# Nanobody edits at the surface of a poppy ubiquitin-like protein

The target was a ubiquitin-like domain-containing protein from Papaver. Its site comprised strand residues, including I28, K33, L67, E89, D91 and M93, and loops bearing N69 to V72 and E95. All structures and binding effects described here were computed, and none was measured.

Target: MSAVTSVGLEDYGTATREQAGFITVKVIYNVDKTEIFFRIRSNVQLCKLMIAYGARKDLDIKYLRFLFNGIVIKPHQTPIKLGMEDGDEIDCMQEVGGGGYAYANHQT

Starting nanobody: QVQLQESGGGLVQAGESLRLSCAASGGTFSIYIMGWFRQAPGKEREFVASITGDGKETYAMDFVKGRFTISRDNSKNTLYLQMNSLKPEDTAVYYCAAAGPGTSFSPGSPDVYWGQGTQVTVSS

In silico complex, binder last:
């Protein structure tokens, strides 16, 4: 079970009296199927999650795409605007710089 | 719950086109985010493209961008993959996949439903 990583103590995306609650989302890396859980406020800009993810995986996020419901997440979008709920999942896809032909399958 | 069946695979020469179909039954097709994956011999199944339940937004990996187009017809409960400018590297078994809202497409996810696959072979 992966450790939960908290992202952002700042109140991102909120300009009103409303207070956003926390949700936990899982990010799955398409390349190696590893999972990382993030506890985030539902009004945080998801670029914060992307940056934290890249740091955690030691990956350059400019070569990553984060998909929710099959759609690339834009940096300024928030969980609440995308309709993300507690327990929802994000696919992290590697683009460009290609592991395709250089990637070796584990043989058993 | 949802059952998926791919068709339209075959043997073609490099540069030619194929259109794959995936017929869905059981459940409400339009709620599922749909995707195509492929698996070449001796390799892991890899993601190719995805489309939202309403069909309005799509994503395709760079290695097929500009050549493959994913689409769906919710009135026919059918997902499509138009594959143009085929290359020998595209040779694989192609699988369609369905995921409920908020669910990842990861092959390890228990909430993803898969078809049986259709073979695409591209010869030079």
């Amino acid at each position: 079970m992966s450790a939960v990583t908290s992202v952002g103590l700042e109140d991102y995306g909120t300009a009103t009296r409303e207070q956003a609650g926390f949700i936990t989302v899982k990010v799955i890396y398409n390349v190696d199927k590893t999972e990382i859980f993030f506890r985030i406020r539902s009004n945080v800009q998801l670029c914060k999650l992307m940056i934290a993810y890249g740091a955690r995986k030691d990956l350059d996020i400019k070569y990553l795409r984060f998909l929710f419901n099959g759609i690339v997440i834009k940096p300024h979008q928030t969980p609440i605007k995308l309709g993300m709920e507690d327990g929802d999942e994000i696919d992290c896809m590697q683009e460009v710089g290609g592991g395709g032909y250089a990637y070796a399958n584990h043989q058993t | 719950q949802v059952q998926l069946q791919e068709s339209g695979g075959g043997l073609v020469q490099a540069g030619e086109s194929l259109r794959l179909s995936c017929a869905a039954s059981g459940g409400t097709f339009s709620i599922y985010i749909m995707g195509w994956f492929r698996q070449a011999p001796g390799k892991e199944r890899e993601f190719v493209a995805s489309i939202t339940g309403d069909g309005k937004e799509t994503y395709a990996m760079d290695f097929v961008k500009g050549r493959f187009t994913i689409s769906r017809d919710n009135s026919k409960n059918t997902l499509y993959l138009q594959m143009n400018s085929l290359k020998p590297e595209d040779t694989a078994v192609y699988y369609c996949a369905a995921a409920g809202p908020g669910t990842s497409f990861s092959p390890g996810s228990p909430d993803v439903y898969w078809g049986q696959g259709t073979q695409v072979t591209v010869s030079s």

Numbering is sequential along each chain and follows no antibody scheme. Edited residues belong to the nanobody. Each variant was made from, and compared with, the best design so far, called the parent.

## CDR3 at the acidic strand, with CDR1 and CDR2 nearby

The first variant combined I33→L in CDR1 with F105→Y in CDR3. I33 had rested against target N69, and the backbone of F105 had hydrogen-bonded to target D91. Predicted affinity was much lower. No reliable binding geometry emerged, and neither edit could be blamed individually.

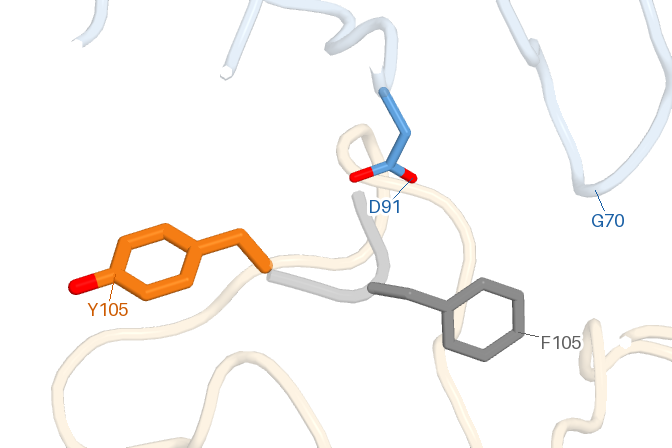
F105→Y on the parent's pose near target G70 and D91, with the old side chain gray, the new one orange and target residues blue. Only one of the repeated predictions is pictured each time, with dashes for its possible hydrogen bonds; the description keeps to bonds found in a majority of the models.

S104→E replaced a CDR3 serine that hydrogen-bonded to target E89 through both backbone and side chain. The calculation strongly disfavored it, and the complex could not be modelled with confidence. A longer, negative side chain probably fitted poorly beside target E89 and D91.

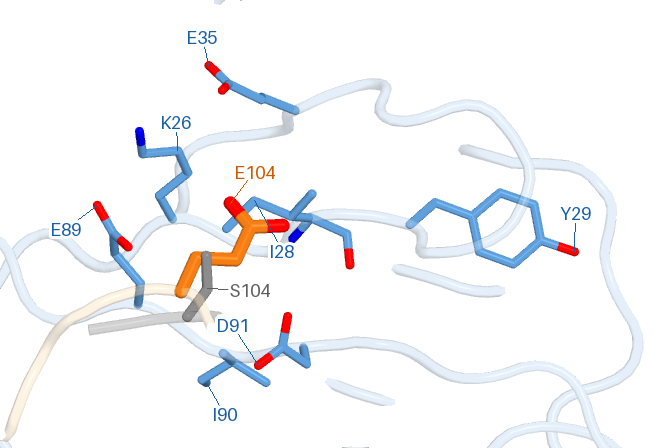
S104→E on the parent's pose, near target I28, E89 and D91.

T52→S, at a CDR2 residue touching target I71, was paired with F105→L, at the backbone link to target D91. This variant outperformed in silico and became the parent. Both contacts persisted with the smaller side chains, so they explained neither the gain nor which edit supplied it.

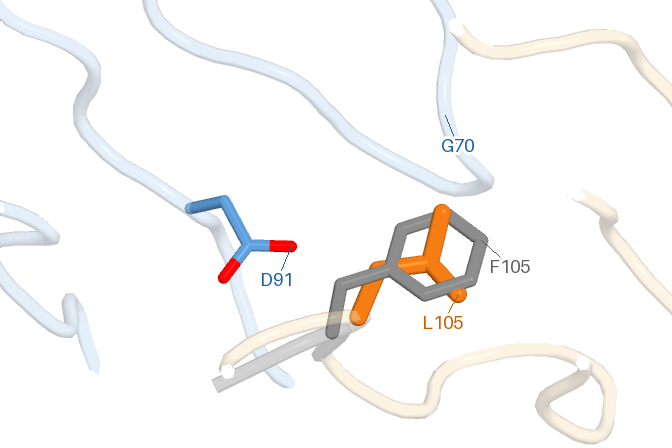
F105→L beside target G70 and D91.

S104→K altered the serine again, which in this parent hydrogen-bonded to target E89 through its backbone and also to target D91. The variant was predicted to bind far more weakly and had no dependable pose. With either charge disfavored, the position probably required a small side chain.

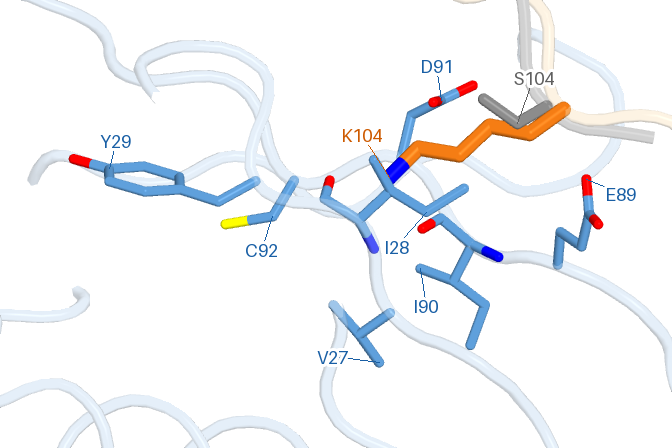
S104→K on the parent's pose, near target I28, E89 and D91.

## CDR2 at target I71, with edits in the other loops

E57→A truncated a CDR2 glutamate that lay against target I71. Predicted affinity fell sharply, and the nanobody's placement became uncertain. The lost packing, the lost charge or both may have been responsible.

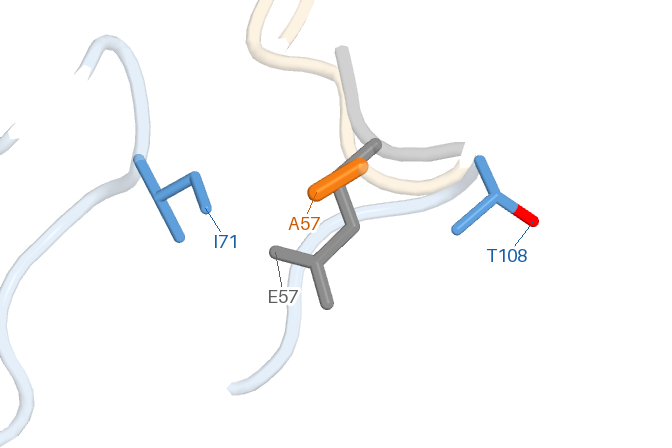
E57→A with target I71 and T108.

E57→D shortened the same I71-facing residue, while T103→G removed a CDR3 side chain that only grazed target N69 and E89. The pair underperformed badly in silico. Both positions kept their contacts, but framework M61 lost its packing on target M93. Glycine may have loosened CDR3, although its effect was not isolated.

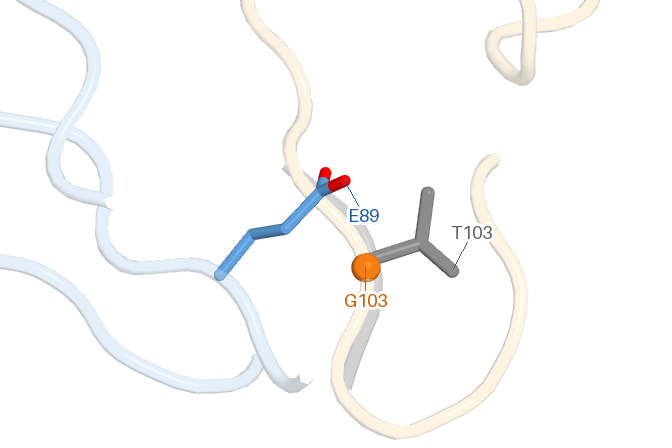
T103→G near target E89.

I33→Y and S106→Y introduced aromatic rings where the parent touched target N69 and brushed target I28 and D91, respectively. The combination was heavily disfavored by the calculation and yielded no trustworthy complex. Either ring could have crowded the interface.

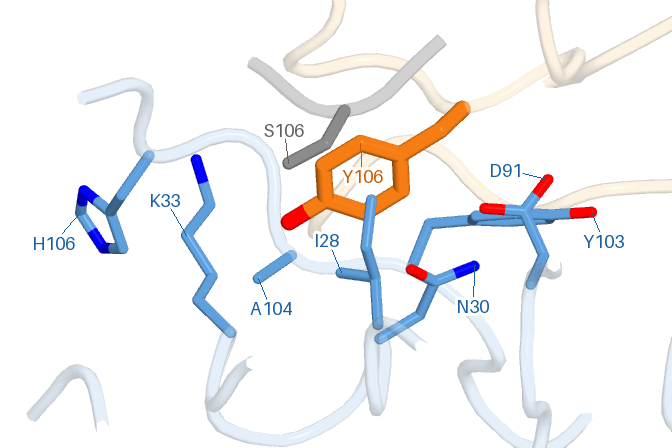
S106→Y with target I28, N30, K33 and D91.

E57→I put a branched hydrophobic residue in place of the glutamate on target I71. Much weaker binding was predicted, without a well-defined pose. Since neither alanine nor isoleucine could substitute, the carboxylate may have mattered in a way the I71 contact did not reveal.

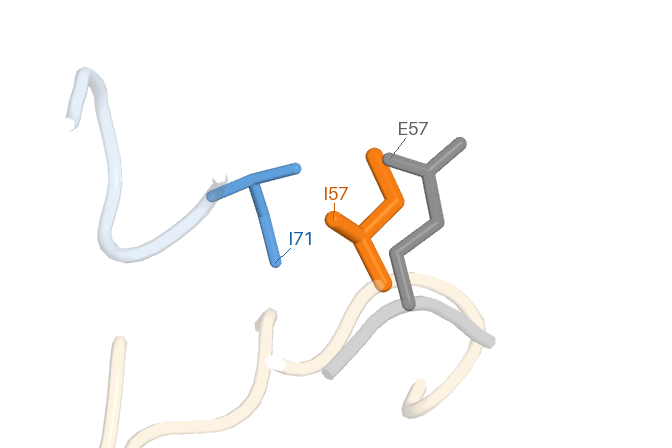
E57→I on the parent's pose, beside target I71.

## The later part of CDR3

D111→K reversed the charge of a residue with no persistent target contact. Predicted affinity was higher, and the edit was carried forward. K111 formed a salt bridge with target E89, so the gain plausibly came from replacing a negative charge near an acidic surface with a complementary one.

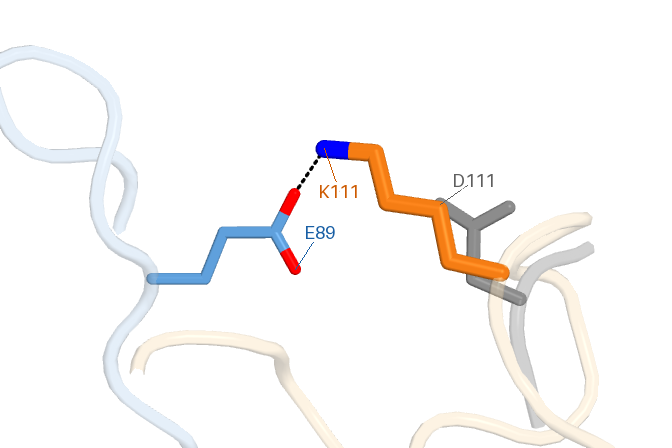
D111→K beside target E89.

G108→S added a small side chain at another position lacking a stable contact. The calculation favored this variant, which became the parent. S108 settled against target K33, probably extending the interface, and may also have made the loop less flexible.

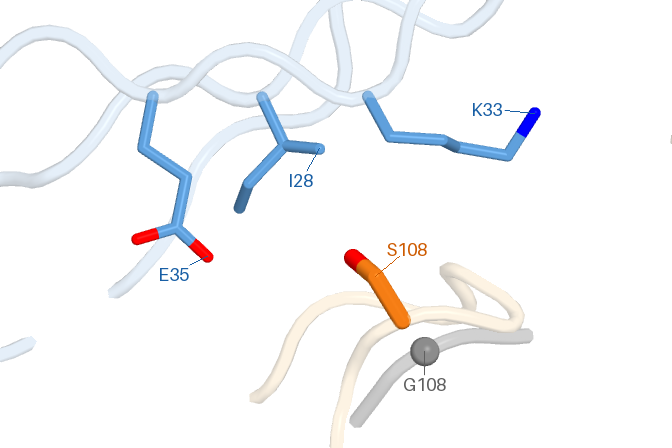
G108→S near target I28, K33 and E35.

## Around the target's N69–V72 loop

S50→Y enlarged a CDR2 serine that sat against target G70 and hydrogen-bonded to its backbone. Predicted affinity was far lower. The pose shifted, with Y50 reaching target L67 and M93 and hydrogen-bonding to target D91. Nanobody S52 moved from target I71 to G70, while nanobody E57 lost target I71 and framework F47 lost target L67. The ring apparently could not fit without displacing existing contacts.

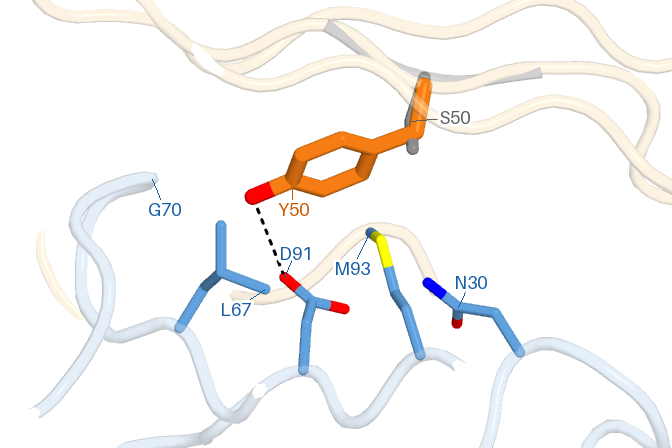
S50→Y near target L67, G70, D91 and M93, with the parent laid onto the new pose.

G102→P changed a CDR3 glycine whose backbone hydrogen-bonded to target N69 and to the backbone of target E89. It greatly underperformed in silico, leaving the binding mode unresolved. Proline lacks an amide hydrogen and restricts the backbone, either of which could have disrupted these bonds.

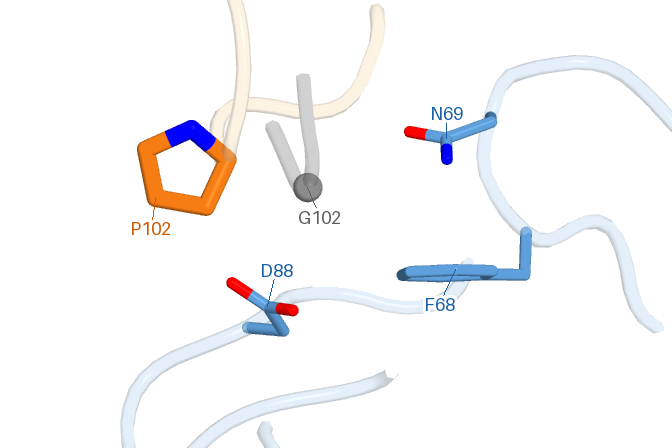
G102→P on the parent's pose, near target F68, N69 and D88.

Y59→F removed the hydroxyl from a CDR2 tyrosine that lay across target R65, L67 and V72 and hydrogen-bonded to target E95. The accompanying S108→G restored glycine at the contact with target K33. The variant was predicted to bind more weakly. F59 retained R65 and L67 but lost V72 and E95, and G108 no longer held K33. Because the reversion undid an earlier gain, the hydroxyl's own contribution remained uncertain.

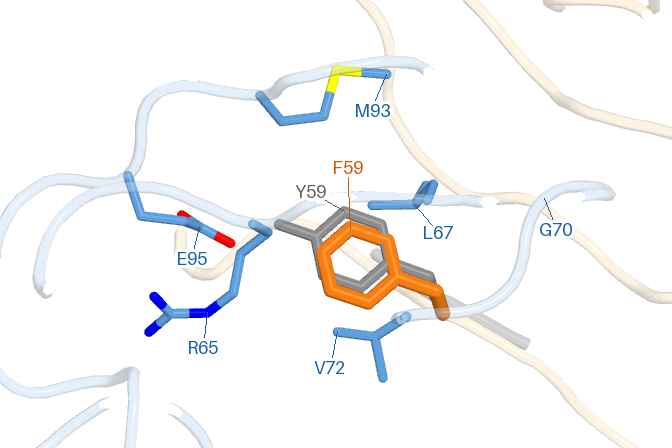
Y59→F near target R65, L67, V72 and E95.

## CDR3, CDR1 and CDR2 at the rim

S109→N changed a CDR3 residue that made no lasting target contact. Predicted affinity was essentially unchanged, and the parent was kept. N109 hydrogen-bonded to target E89, but the bond may merely have replaced similar ones to water.

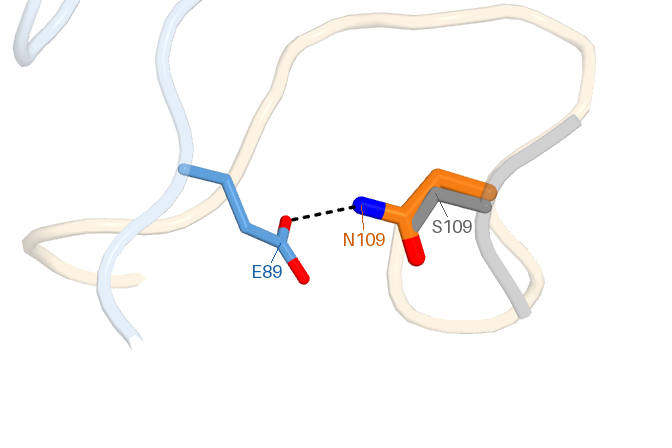
S109→N beside target E89.

I33→S placed a small polar residue where isoleucine had touched target N69. The variant performed comparably in silico and was not adopted. S33 still touched N69, while nanobody S106 gained packing on target I28 and F47 lost it on target L67. A hydrophobic side chain therefore seemed unnecessary here.

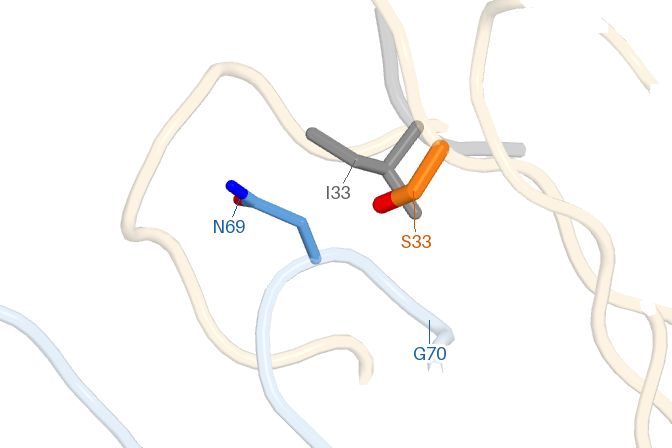
I33→S near target N69 and G70.

G53→R, at a CDR2 position without a regular target contact, was combined with E57→D at target I71. The calculation showed no clear preference, so the parent stood. R53 found no steady partner, and D57 stayed on I71. Aspartate thus appeared tolerable, unless arginine offset a cost.

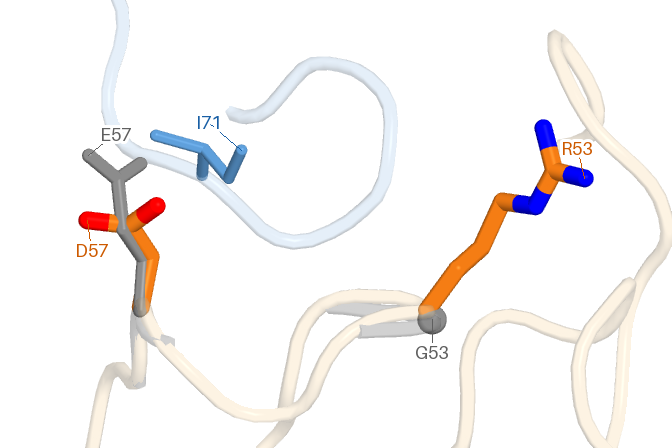
E57→D and G53→R with target I71, the parent laid onto the new pose.

## The CDR2 stretch from E57 to Y59

Y59→Q replaced the tyrosine that covered target R65, L67 and V72 and bonded to target E95. Predicted affinity dropped steeply, and no convincing pose was found. Glutamine can form hydrogen bonds but offers no broad, flat face, suggesting that the ring's packing was important.

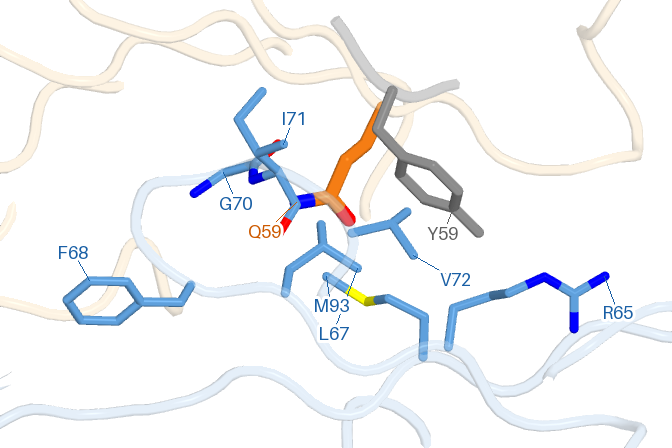
Y59→Q on the parent's pose, near target R65, L67 and V72.

E57→D was paired with T58→I, at residues that respectively rested on and skimmed target I71. The variant underperformed in silico. D57 kept its contact, whereas I58 made no consistent one. Nanobody Y59 and S104 gained packing on target M93 and I28, respectively, but F47 lost target L67 and S50 lost both its packing and its hydrogen bond at target G70. These losses may explain the decline, which could not be assigned to one edit.

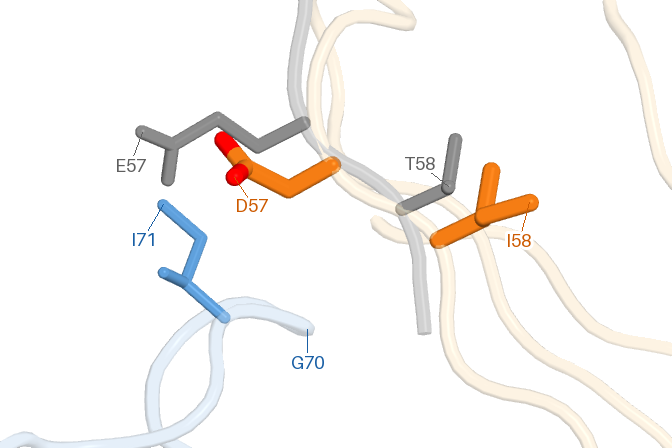
E57→D and T58→I near target G70 and I71.

## The complete interface

The best design carried T52→S, F105→L, G108→S and D111→K. Its interface was modelled with confidence, and its predicted affinity was much higher than that of the starting nanobody.

Final nanobody: QVQLQESGGGLVQAGESLRLSCAASGGTFSIYIMGWFRQAPGKEREFVASISGDGKETYAMDFVKGRFTISRDNSKNTLYLQMNSLKPEDTAVYYCAAAGPGTSLSPSSPKVYWGQGTQVTVSS

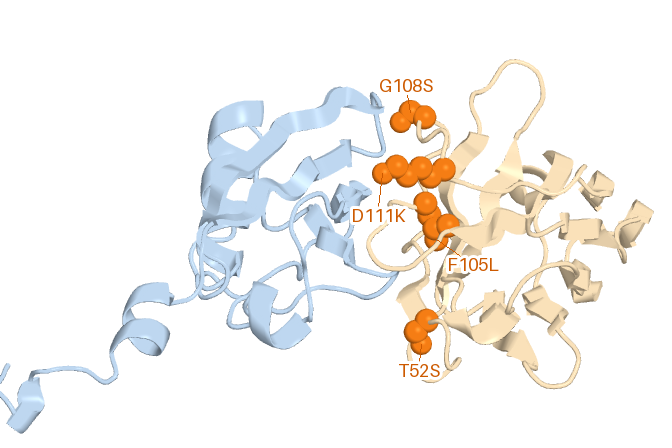
The final complex, with the target pale blue, the nanobody pale orange and side chains differing from the start as orange spheres.

The predictions favored a CDR3 whose backbone hydrogen-bonded to target N69, E89 and D91, with glycine at 102, a small serine at 104 and leucine at 105, the last tested only together with S52. Beside these, they favored lysine at 111 to pair with target E89 and serine at 108 to join P107 against target K33.

In CDR2, the calculations favored a small serine at 50 against target G70, an acidic residue at 57 by target I71, with glutamate the safest choice, and tyrosine at 59 over target R65, L67 and V72. Framework F47 and M61, never edited, covered target L67 and M93. Serine at 33 and asparagine at 109 were tolerated without predicted benefit.

The predictions argued against a bulky ring at 50, proline at 102, long charged residues at 104, nonpolar replacements at 57 and loss of the ring at 59. New contacts alone did not ensure tighter predicted binding, particularly when established ones were displaced.